# Fitting a minibinder to a bacterial DUF5615 protein

The surface covered by this binder has two sides. One is largely helical and offers isoleucine, leucine and aromatic side chains. Beside it, strands and loops display a cluster of arginines and lysines. The target is a bacterial DUF5615 domain-containing protein, possibly a single domain of it, and the binder is a helical miniprotein of 92 residues.

Target sequence: MNLRFLIDEDLPRSTAKMLAASGYGALDVRDIGLRGAKDREIFAYACQRNTVIVTADIGFASLGYLSFVSHAGIILLRLPAGISIKETNEILLLALRNLSGKEIANNIIVVDQRKIRIRRRKVR

Starting binder: MKISELYDAIARSDDPEEIERLAIELFRKIYDWDREFGRGKITEARAKAAAERFARKVARARRRARREGDEEDLNSEIDDLYFDELDELVAV

Co-folded model of the target and the binder:
């Protein structure tokens, strides 16, 4: 697998570990010196290293719309409050098994408990 | 307030005036980000108009969901309303 992920700090630390155990490249922002970093700093880091951002923060997804540079994609998890860590990780992993890097790149992938939605980048 | 905090407050509000006030603040921040990190083609007027449309659509969606007892997909609907406005803003 050639997909690599950067996991935002609003997600469990186990999320990056689960993706790594599943054969993906995965880092948690807290493990690479980006704990507490602004969204634009995390976005710039991911762009420079061609990594997909995984976040639960819709504000972060907004930044993906405004950027005119190419990026590997943003996965936005829109899950209910109180959902378990295990269920969060299961939903993410299942979604990734149904997506290609081509479908993710430059797009915002919105994942909830029921469906995957691809918000495709418009011409700018 | 951060964009995510403004968004969450909008999504939880039952008060159309509060929704509009918060949406204007939210889309002002989108305008500011566009000036700093985007192409700078979003105007203040377009951002405000998008905020007003978003606020009206959110208020209508919430009223419909409450009236019909169909709130299961409301959050997803609001998310799509938001992303649709962003798509419109950046399309120029």
């Amino acid at each position: 697998m050639n997909l690599r992920f950067l996991i935002d700090e609003d997600l469990p630390r186990s999320t990056a570990k689960m993706l790594a155990a599943s054969g993906y490249g995965a880092l948690d922002v807290r493990d690479i010196g980006l704990r507490g970093a602004k969204d634009r700093e995390i976005f710039a880091y991911a762009c420079q290293r061609n990594t997909v951002i995984v976040t639960a923060d819709i504000g972060f997804a907004s930044l993906g719309y405004l950027s005119f540079v190419s990026h590997a994609g943003i996965i936005l998890l829109r899950l209910p409050a109180g959902i378990s860590i295990k269920e969060t990780n299961e939903i993410l992993l299942l979604a990734l098994r149904n997506l290609s890097g081509k479908e993710i790149a430059n797009n915002i992938i919105v994942v909830d408990q029921r469906k995957i939605r691809i918000r495709r980048r418009k011409v700018r | 307030m951060k964009i995510s905090e403004l968004y969450d407050a909008i999504a939880r509000s039952d008060d159309p005036e509060e929704i509009e006030r918060l949406a204007i603040e939210l889309f002002r921040k989108i305008y500011d980000w566009d000036r700093e990190f985007g192409r700078g083609k979003i105007t203040e007027a377009r951002a405000k108009a998008a905020a007003e449309r978003f606020a009206r659509k959110v208020a209508r969606a919430r009223r419909r969901a409450r009236r019909e007892g169909d709130e299961e997909d409301l959050n997803s609907e609001i998310d799509d309303l938001y992303f649709d406005e962003l798509d419109e803003l950046v399309a120029v």

All structures here, and all verdicts on whether binding rises, falls or holds, come from computation rather than measurement. At the outset, binder helices 1 and 2 meet the target's helical side, including Ile58, Ser62, Leu63 and Leu66, while helix 4 runs past target Arg78, Arg114, Arg117 and Arg119. Each variant is made from the best design so far and compared with it. Substitutions always refer to the binder.

Variant 1. Tyr7Phe, Ile30Gln and Asp84Ser alter residues that touch target Ile58, Leu66 and Arg119, respectively. The combination is predicted to be deleterious and is dropped. Phe7 still meets Ile58 and Gln30 hydrogen-bonds to the backbone of target Ser62, but the binder moves, and neither Ser84 nor binder Asp80 pairs with Arg119. Those lost salt bridges may matter, though no single substitution can be blamed.

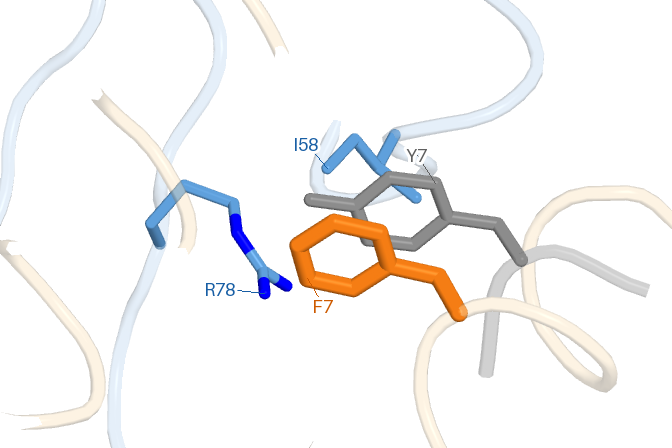
Tyr7Phe near target Ile58 and Arg78, with the old side chain in gray, the new one in orange and target residues in blue. Dashes in these pictures mark polar contacts in a single prediction; some don't hold up in repeat predictions, and the text doesn't count them.

Variant 2. Leu86Gly removes a helix 4 side chain that rests against target Ser62 and Tyr65. The variant ranks lower, so leucine stays. Glycine only grazes Tyr65. It probably leaves a gap in the interface, and its flexibility may also loosen the helix.

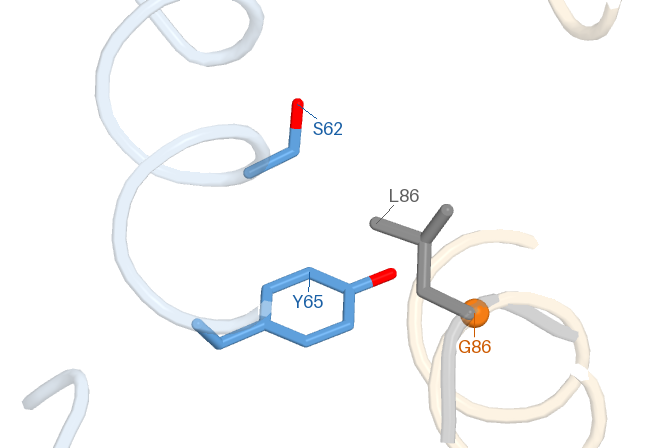
Leu86Gly beside target Ser62 and Tyr65.

Variant 3. Ile42Phe enlarges a loop residue that just brushes target Leu66. Predicted binding is unchanged, and the substitution is not kept. The ring makes no more of Leu66 than isoleucine does, suggesting that this position is too peripheral for extra bulk to help.

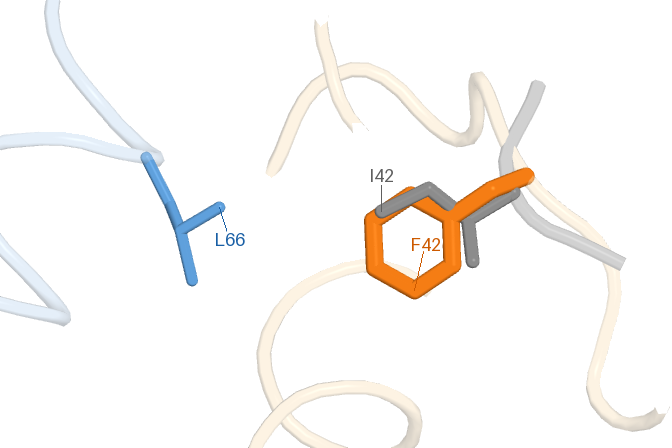
Ile42Phe near target Leu66.

Variant 4. Asp73Asn takes the charge off a residue that forms a salt bridge with target Arg114. This is predicted to be neutral, and aspartate remains. Asparagine hydrogen-bonds to the same arginine, which may be enough while neighboring binder Glu72 supplies a negative charge.

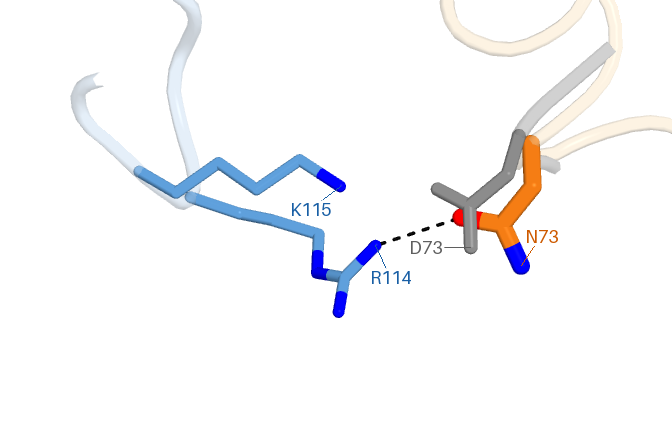
Asp73Asn with target Arg114 and Lys115.

Variant 5. Trp33Phe shrinks the helix 2 aromatic that lies against target Ser62, Leu63 and Leu66. The variant ranks about level and is set aside. Phenylalanine gives up Ser62 but still reaches both leucines, so the larger ring appears dispensable.

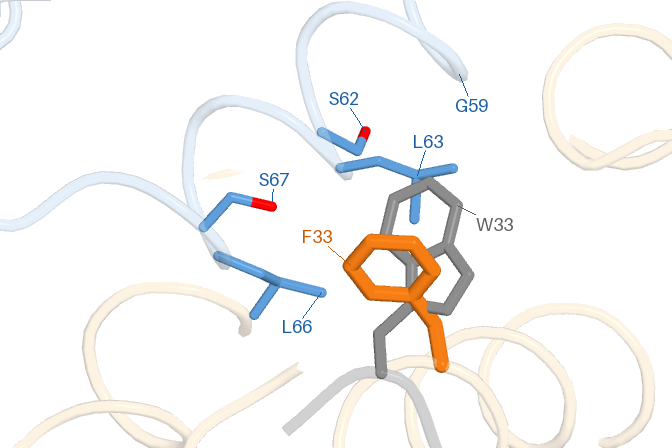
Trp33Phe among target Gly59, Ser62, Leu63, Leu66 and Ser67.

Variant 6. Phe83Ala cuts back a side chain nestled among target Ile58, Ala61, Tyr65, Leu76 and Arg119. The result is expected to be a weaker binder and is discarded. Alanine reaches only Tyr65 and Arg119. A methyl group is probably too small to fill this mostly nonpolar hollow.

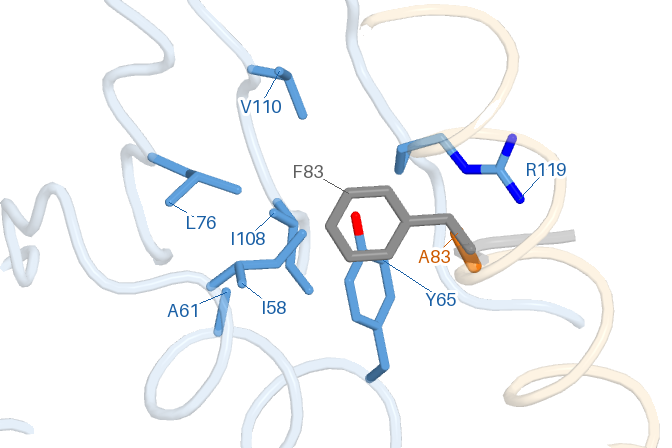
Phe83Ala in the site around target Ile58, Ala61, Tyr65, Leu76 and Arg119.

Variant 7. Gly38Pro stiffens a loop at a point in faint contact with target Leu66 and Phe68. Predicted binding stays much the same, and glycine is retained. Proline has no lasting partner, and the binder settles into a different position. Helix 2 loses some contact with Leu66 while helix 4 gains polar links to target Asp112 and Lys115, perhaps an even trade.

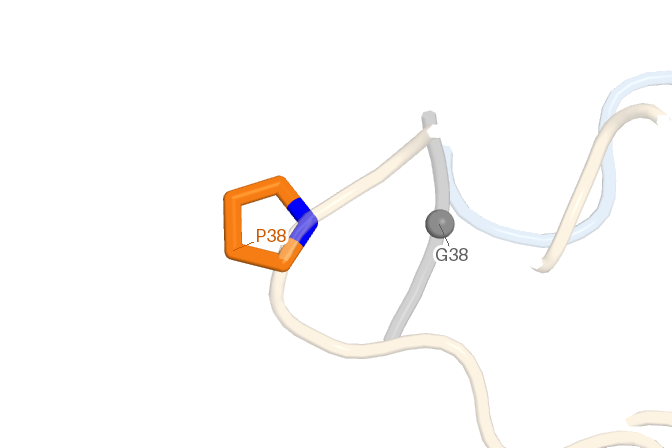
Gly38Pro, with the old binder overlaid on the new pose and no target residue near enough to draw.

Variant 8. Arg39Lys, Asp80Glu and Asp87Asn come together. Binder Arg39 touches target Phe68 and Arg124, Asp80 pairs with target Arg117 and Arg119, and Asp87 pairs with Arg119 while contacting target Tyr65 and Lys122. The set is predicted to be neutral and is not adopted. Lys39 keeps Phe68, and Glu80 preserves its salt bridges. Asn87 exchanges its charge pair for hydrogen bonds to the backbone of target Arg120 and Lys122, which may compensate.

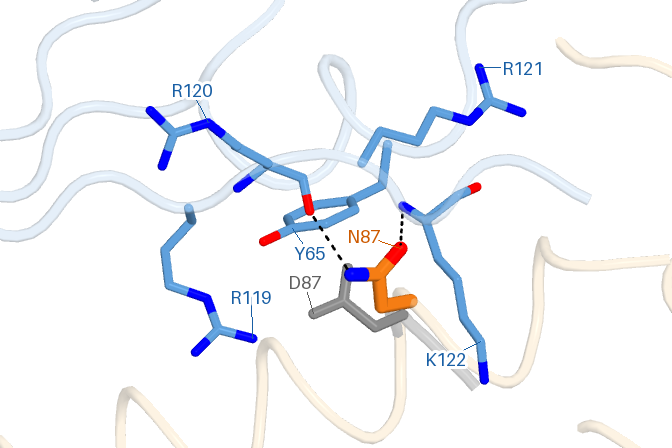
Asp87Asn alongside target Tyr65, Arg119, Arg120, Arg121 and Lys122.

Variant 9. Asp79Glu lengthens an acid that touches target Ile58 and forms a salt bridge with target Arg78. Predicted binding is improved, making this the best design so far. Glutamate leaves Ile58 but now pairs with both Arg78 and target Arg117, and binder Asp8 also engages Arg78. The extra methylene likely gives the carboxylate the reach to sit between the arginines.

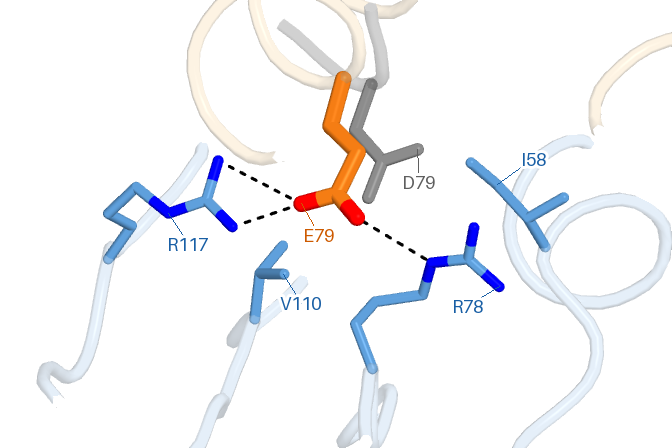
Asp79Glu with target Ile58, Arg78, Val110 and Arg117.

Variant 10. Ser76Asp, Asp84Pro and Val92Arg are added to the Glu79 design. Ser76 hydrogen-bonds to target Lys115 and makes a backbone hydrogen bond with target Arg117, Asp84 pairs with target Arg119, and Val92 has no regular partner. The variant ranks lower and is dropped. Asp76 forms salt bridges with Lys115 and Arg117 but lies close to the target's acidic Asp112. Neither Pro84 nor Arg92 holds a contact. Charge repulsion, the lost salt bridge and a proline within a helix could each contribute.

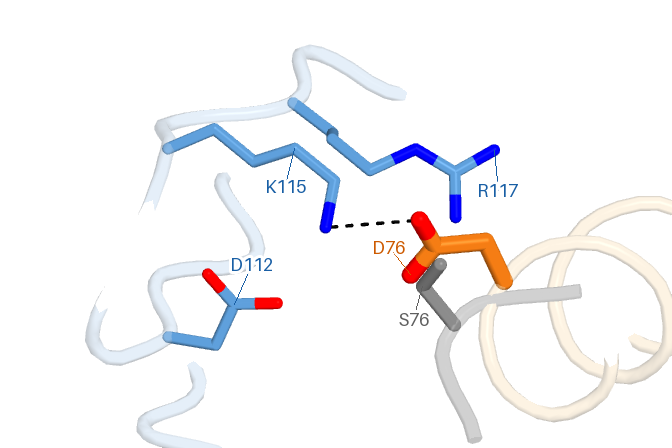
Ser76Asp next to target Asp112, Lys115 and Arg117.

Variant 11. Ser76Asp is now made alone, replacing the serine that hydrogen-bonds to target Lys115 and Arg117. It is predicted to be deleterious, so serine stays. Aspartate again pairs with both basic residues and again crowds target Asp112. This time the backbone hydrogen bond to Arg117 also disappears, as does the salt bridge from binder Asp73 to Lys115. Even on a positive surface, one nearby acid can apparently outweigh new charge pairs.

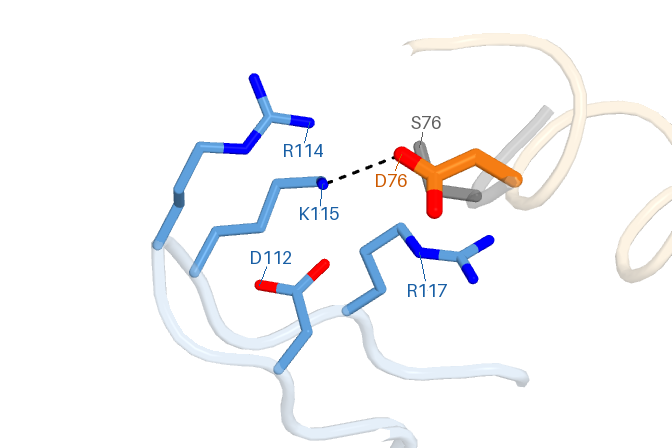
Ser76Asp among target Asp112, Arg114, Lys115 and Arg117.

Variant 12. Ser76Asn, Glu79Arg and Asp84Glu change the hydrogen-bonding serine, the acid between target Arg78 and Arg117, and a partner of target Arg119. Predicted binding is sharply reduced, and none is kept. Asn76 lacks the serine's hydrogen bonds, and Glu84 scarcely reaches Arg119. Arg79 touches target Val110 but puts positive charge beside Arg78 and Arg117. That reversal is the likeliest cause, although it is not tested alone.

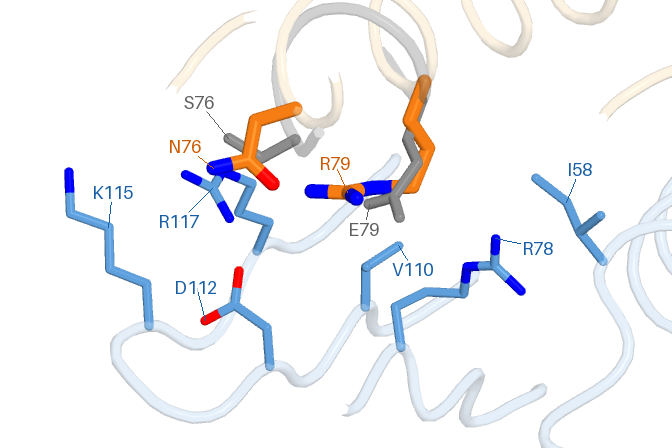
Glu79Arg and Ser76Asn with target Ile58, Arg78, Val110, Asp112, Lys115 and Arg117.

Variant 13. Ile3Phe places a ring where helix 1 rests on target Gly59. The ranking hardly moves, and isoleucine is retained. Phenylalanine adds contact with target Ile58, while binder Asp87 loses its salt bridge to target Arg119. There seems to be room for a larger side chain, but little to gain from it.

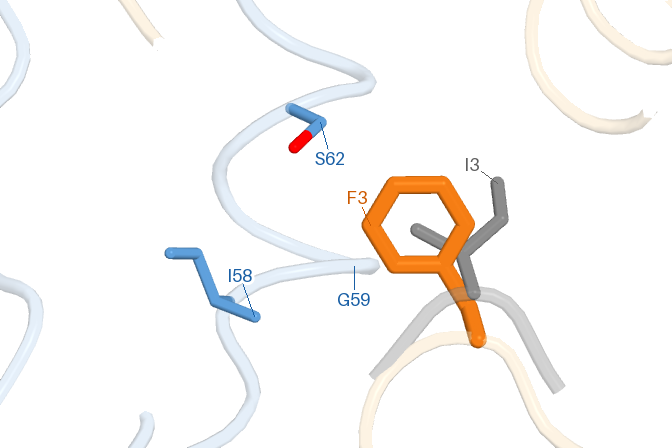
Ile3Phe against target Ile58, Gly59 and Ser62.

Variant 14. Ile3Val, Glu79Lys and Asp84Glu replace residues that contact target Gly59, the Arg78 and Arg117 pair, and Arg119, respectively. This is expected to be a much weaker binder and is discarded. Val3 still meets Gly59, while Glu84 has only a glancing contact with Arg119. Lys79 lies along target Ile58, Arg78 and Val110 without salt bridges, and binder Ser76 loses its hydrogen bonds. A positive residue at 79 is again the main suspect, though both such variants also carry Asp84Glu.

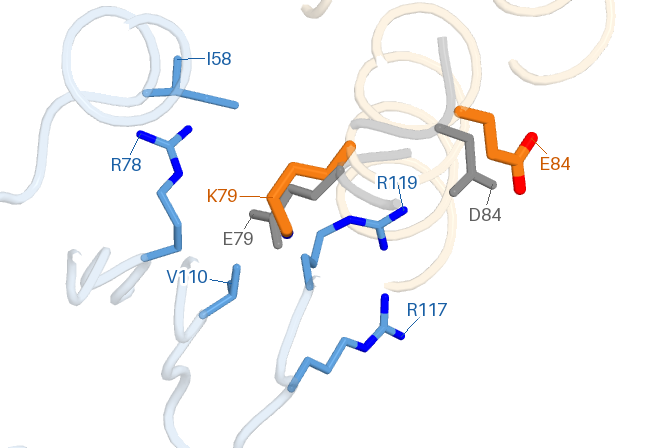
Glu79Lys and Asp84Glu with target Ile58, Arg78, Val110, Arg117 and Arg119.

Variant 15. Glu36Asp, Glu72Asn and Asp80Ser affect a light contact with target Arg40, a salt bridge with target Arg114, and salt bridges with target Arg117 and Arg119. The variant ranks far lower and is not carried forward. Asp36 has no stable partner, and Asn72 and Ser80 only skim Arg114 and Arg117. Stripping acids from opposite the arginine cluster probably explains the fall, but their separate shares are unknown.

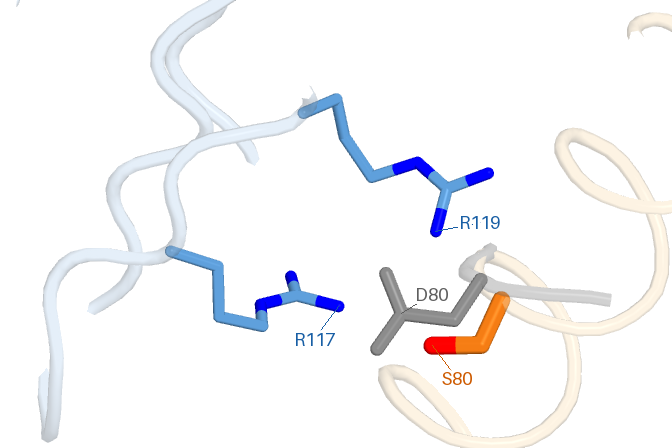
Asp80Ser facing target Arg117 and Arg119.

Variant 16. Ser4Asn, Trp33Glu and Phe83Leu span three helices. Ser4 lightly touches target Asp57, Ile58 and Gly59, Trp33 covers target Gly59, Leu63 and Leu66, and Phe83 meets target Ile58, Tyr65, Leu76 and Arg119. Together they are predicted to be beneficial, and all three join Glu79 in the best design so far. Asn4 rests on Asp57 and hydrogen-bonds to the Ile58 backbone. Glu33 hydrogen-bonds to target Ser62 while still touching both leucines. Leu83 keeps only Arg119, but binder Leu86 gains target Ala61. The new hydrogen bonds may help, and leucine may fill space that alanine cannot, yet none of the three can be credited individually.

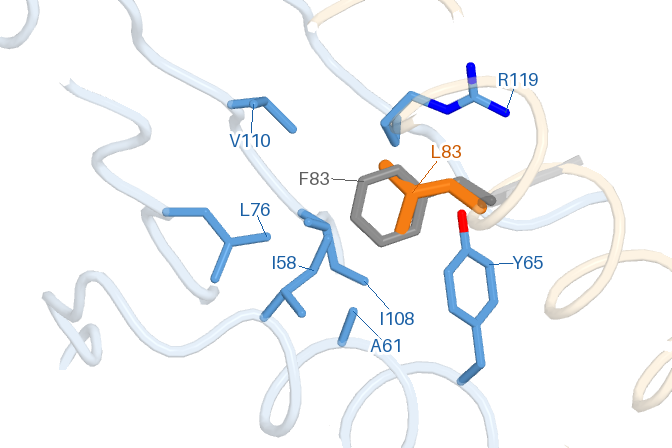
Phe83Leu in the site around target Ile58, Ala61, Tyr65, Leu76 and Arg119.

Variant 17. Asn4Met replaces the new asparagine, which contacts target Asp57 and the backbone of target Ile58. Predicted binding is essentially unchanged, so asparagine stays. Methionine keeps the Asp57 contact without the hydrogen bond, suggesting that this bond is not essential to the previous gain.

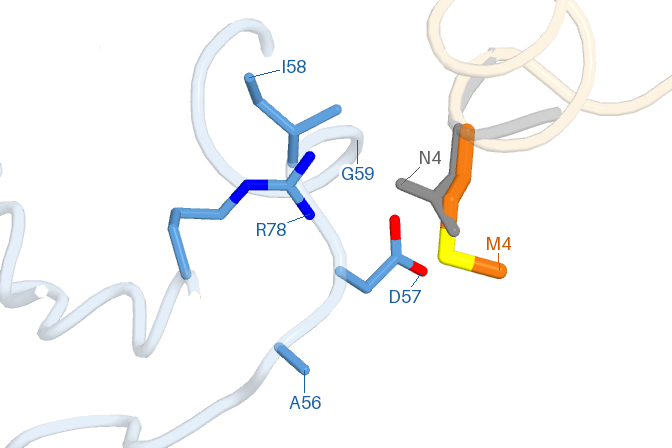
Asn4Met near target Ala56, Asp57, Ile58, Gly59 and Arg78.

Variant 18. Asp84Glu, on its own, extends the acid paired with target Arg119. It is predicted to be neutral and is not adopted. Glutamate keeps that salt bridge and adds one to target Lys122, while binder Asn4 loses its hydrogen bond to target Ile58. Although the background differs, this tolerance supports the idea that position 79 drives the losses in variants 12 and 14.

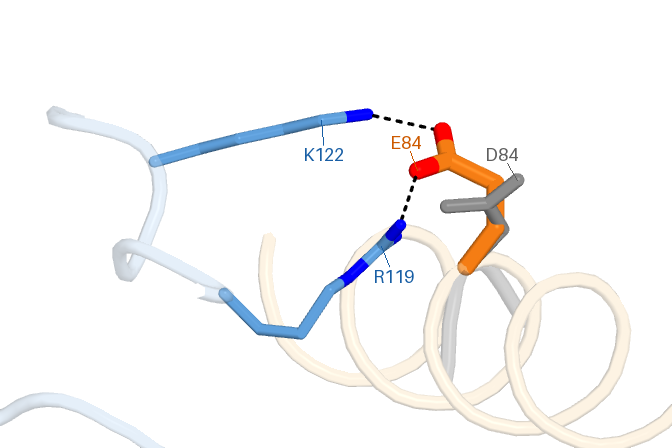
Asp84Glu with target Arg119 and Lys122.

The best design overall is variant 16, which differs from the start by Ser4Asn, Trp33Glu, Asp79Glu and Phe83Leu. It ranks far higher than the starting binder, and its interface is predicted with confidence.

Final binder: MKINELYDAIARSDDPEEIERLAIELFRKIYDEDREFGRGKITEARAKAAAERFARKVARARRRARREGDEEDLNSEIEDLYLDELDELVAV

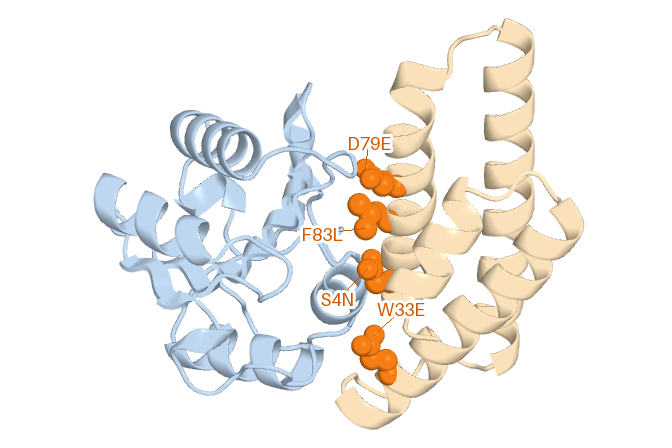
The final complex, with the target in pale blue, the binder in pale orange and side chains that differ from the start as orange spheres.

Against this target, the predictions favor an acidic helix laid along the arginine cluster. The clearest preference is for glutamate at binder position 79, spanning target Arg78 and Arg117. Acids at 72 and 80 face target Arg114, Arg117 and Arg119 and appear worth keeping, with glutamate tolerated at 80 in combination. Position 73 accepts asparagine, and 84 accepts either acid. Position 76, close to target Asp112, does best with a small, uncharged serine.

On the helical side, the predictions favor substantial nonpolar side chains at binder positions 83 and 86, with leucine serving at both in the final design. Position 33 needs no aromatic ring, and each residue tried there reaches target Leu63 and Leu66. Positions 3, 4, 38 and 42 show latitude. The models argue against positive charge at 79, aspartate at 76, alanine at 83, glycine at 86, and removing several of the arginine-facing acids at once.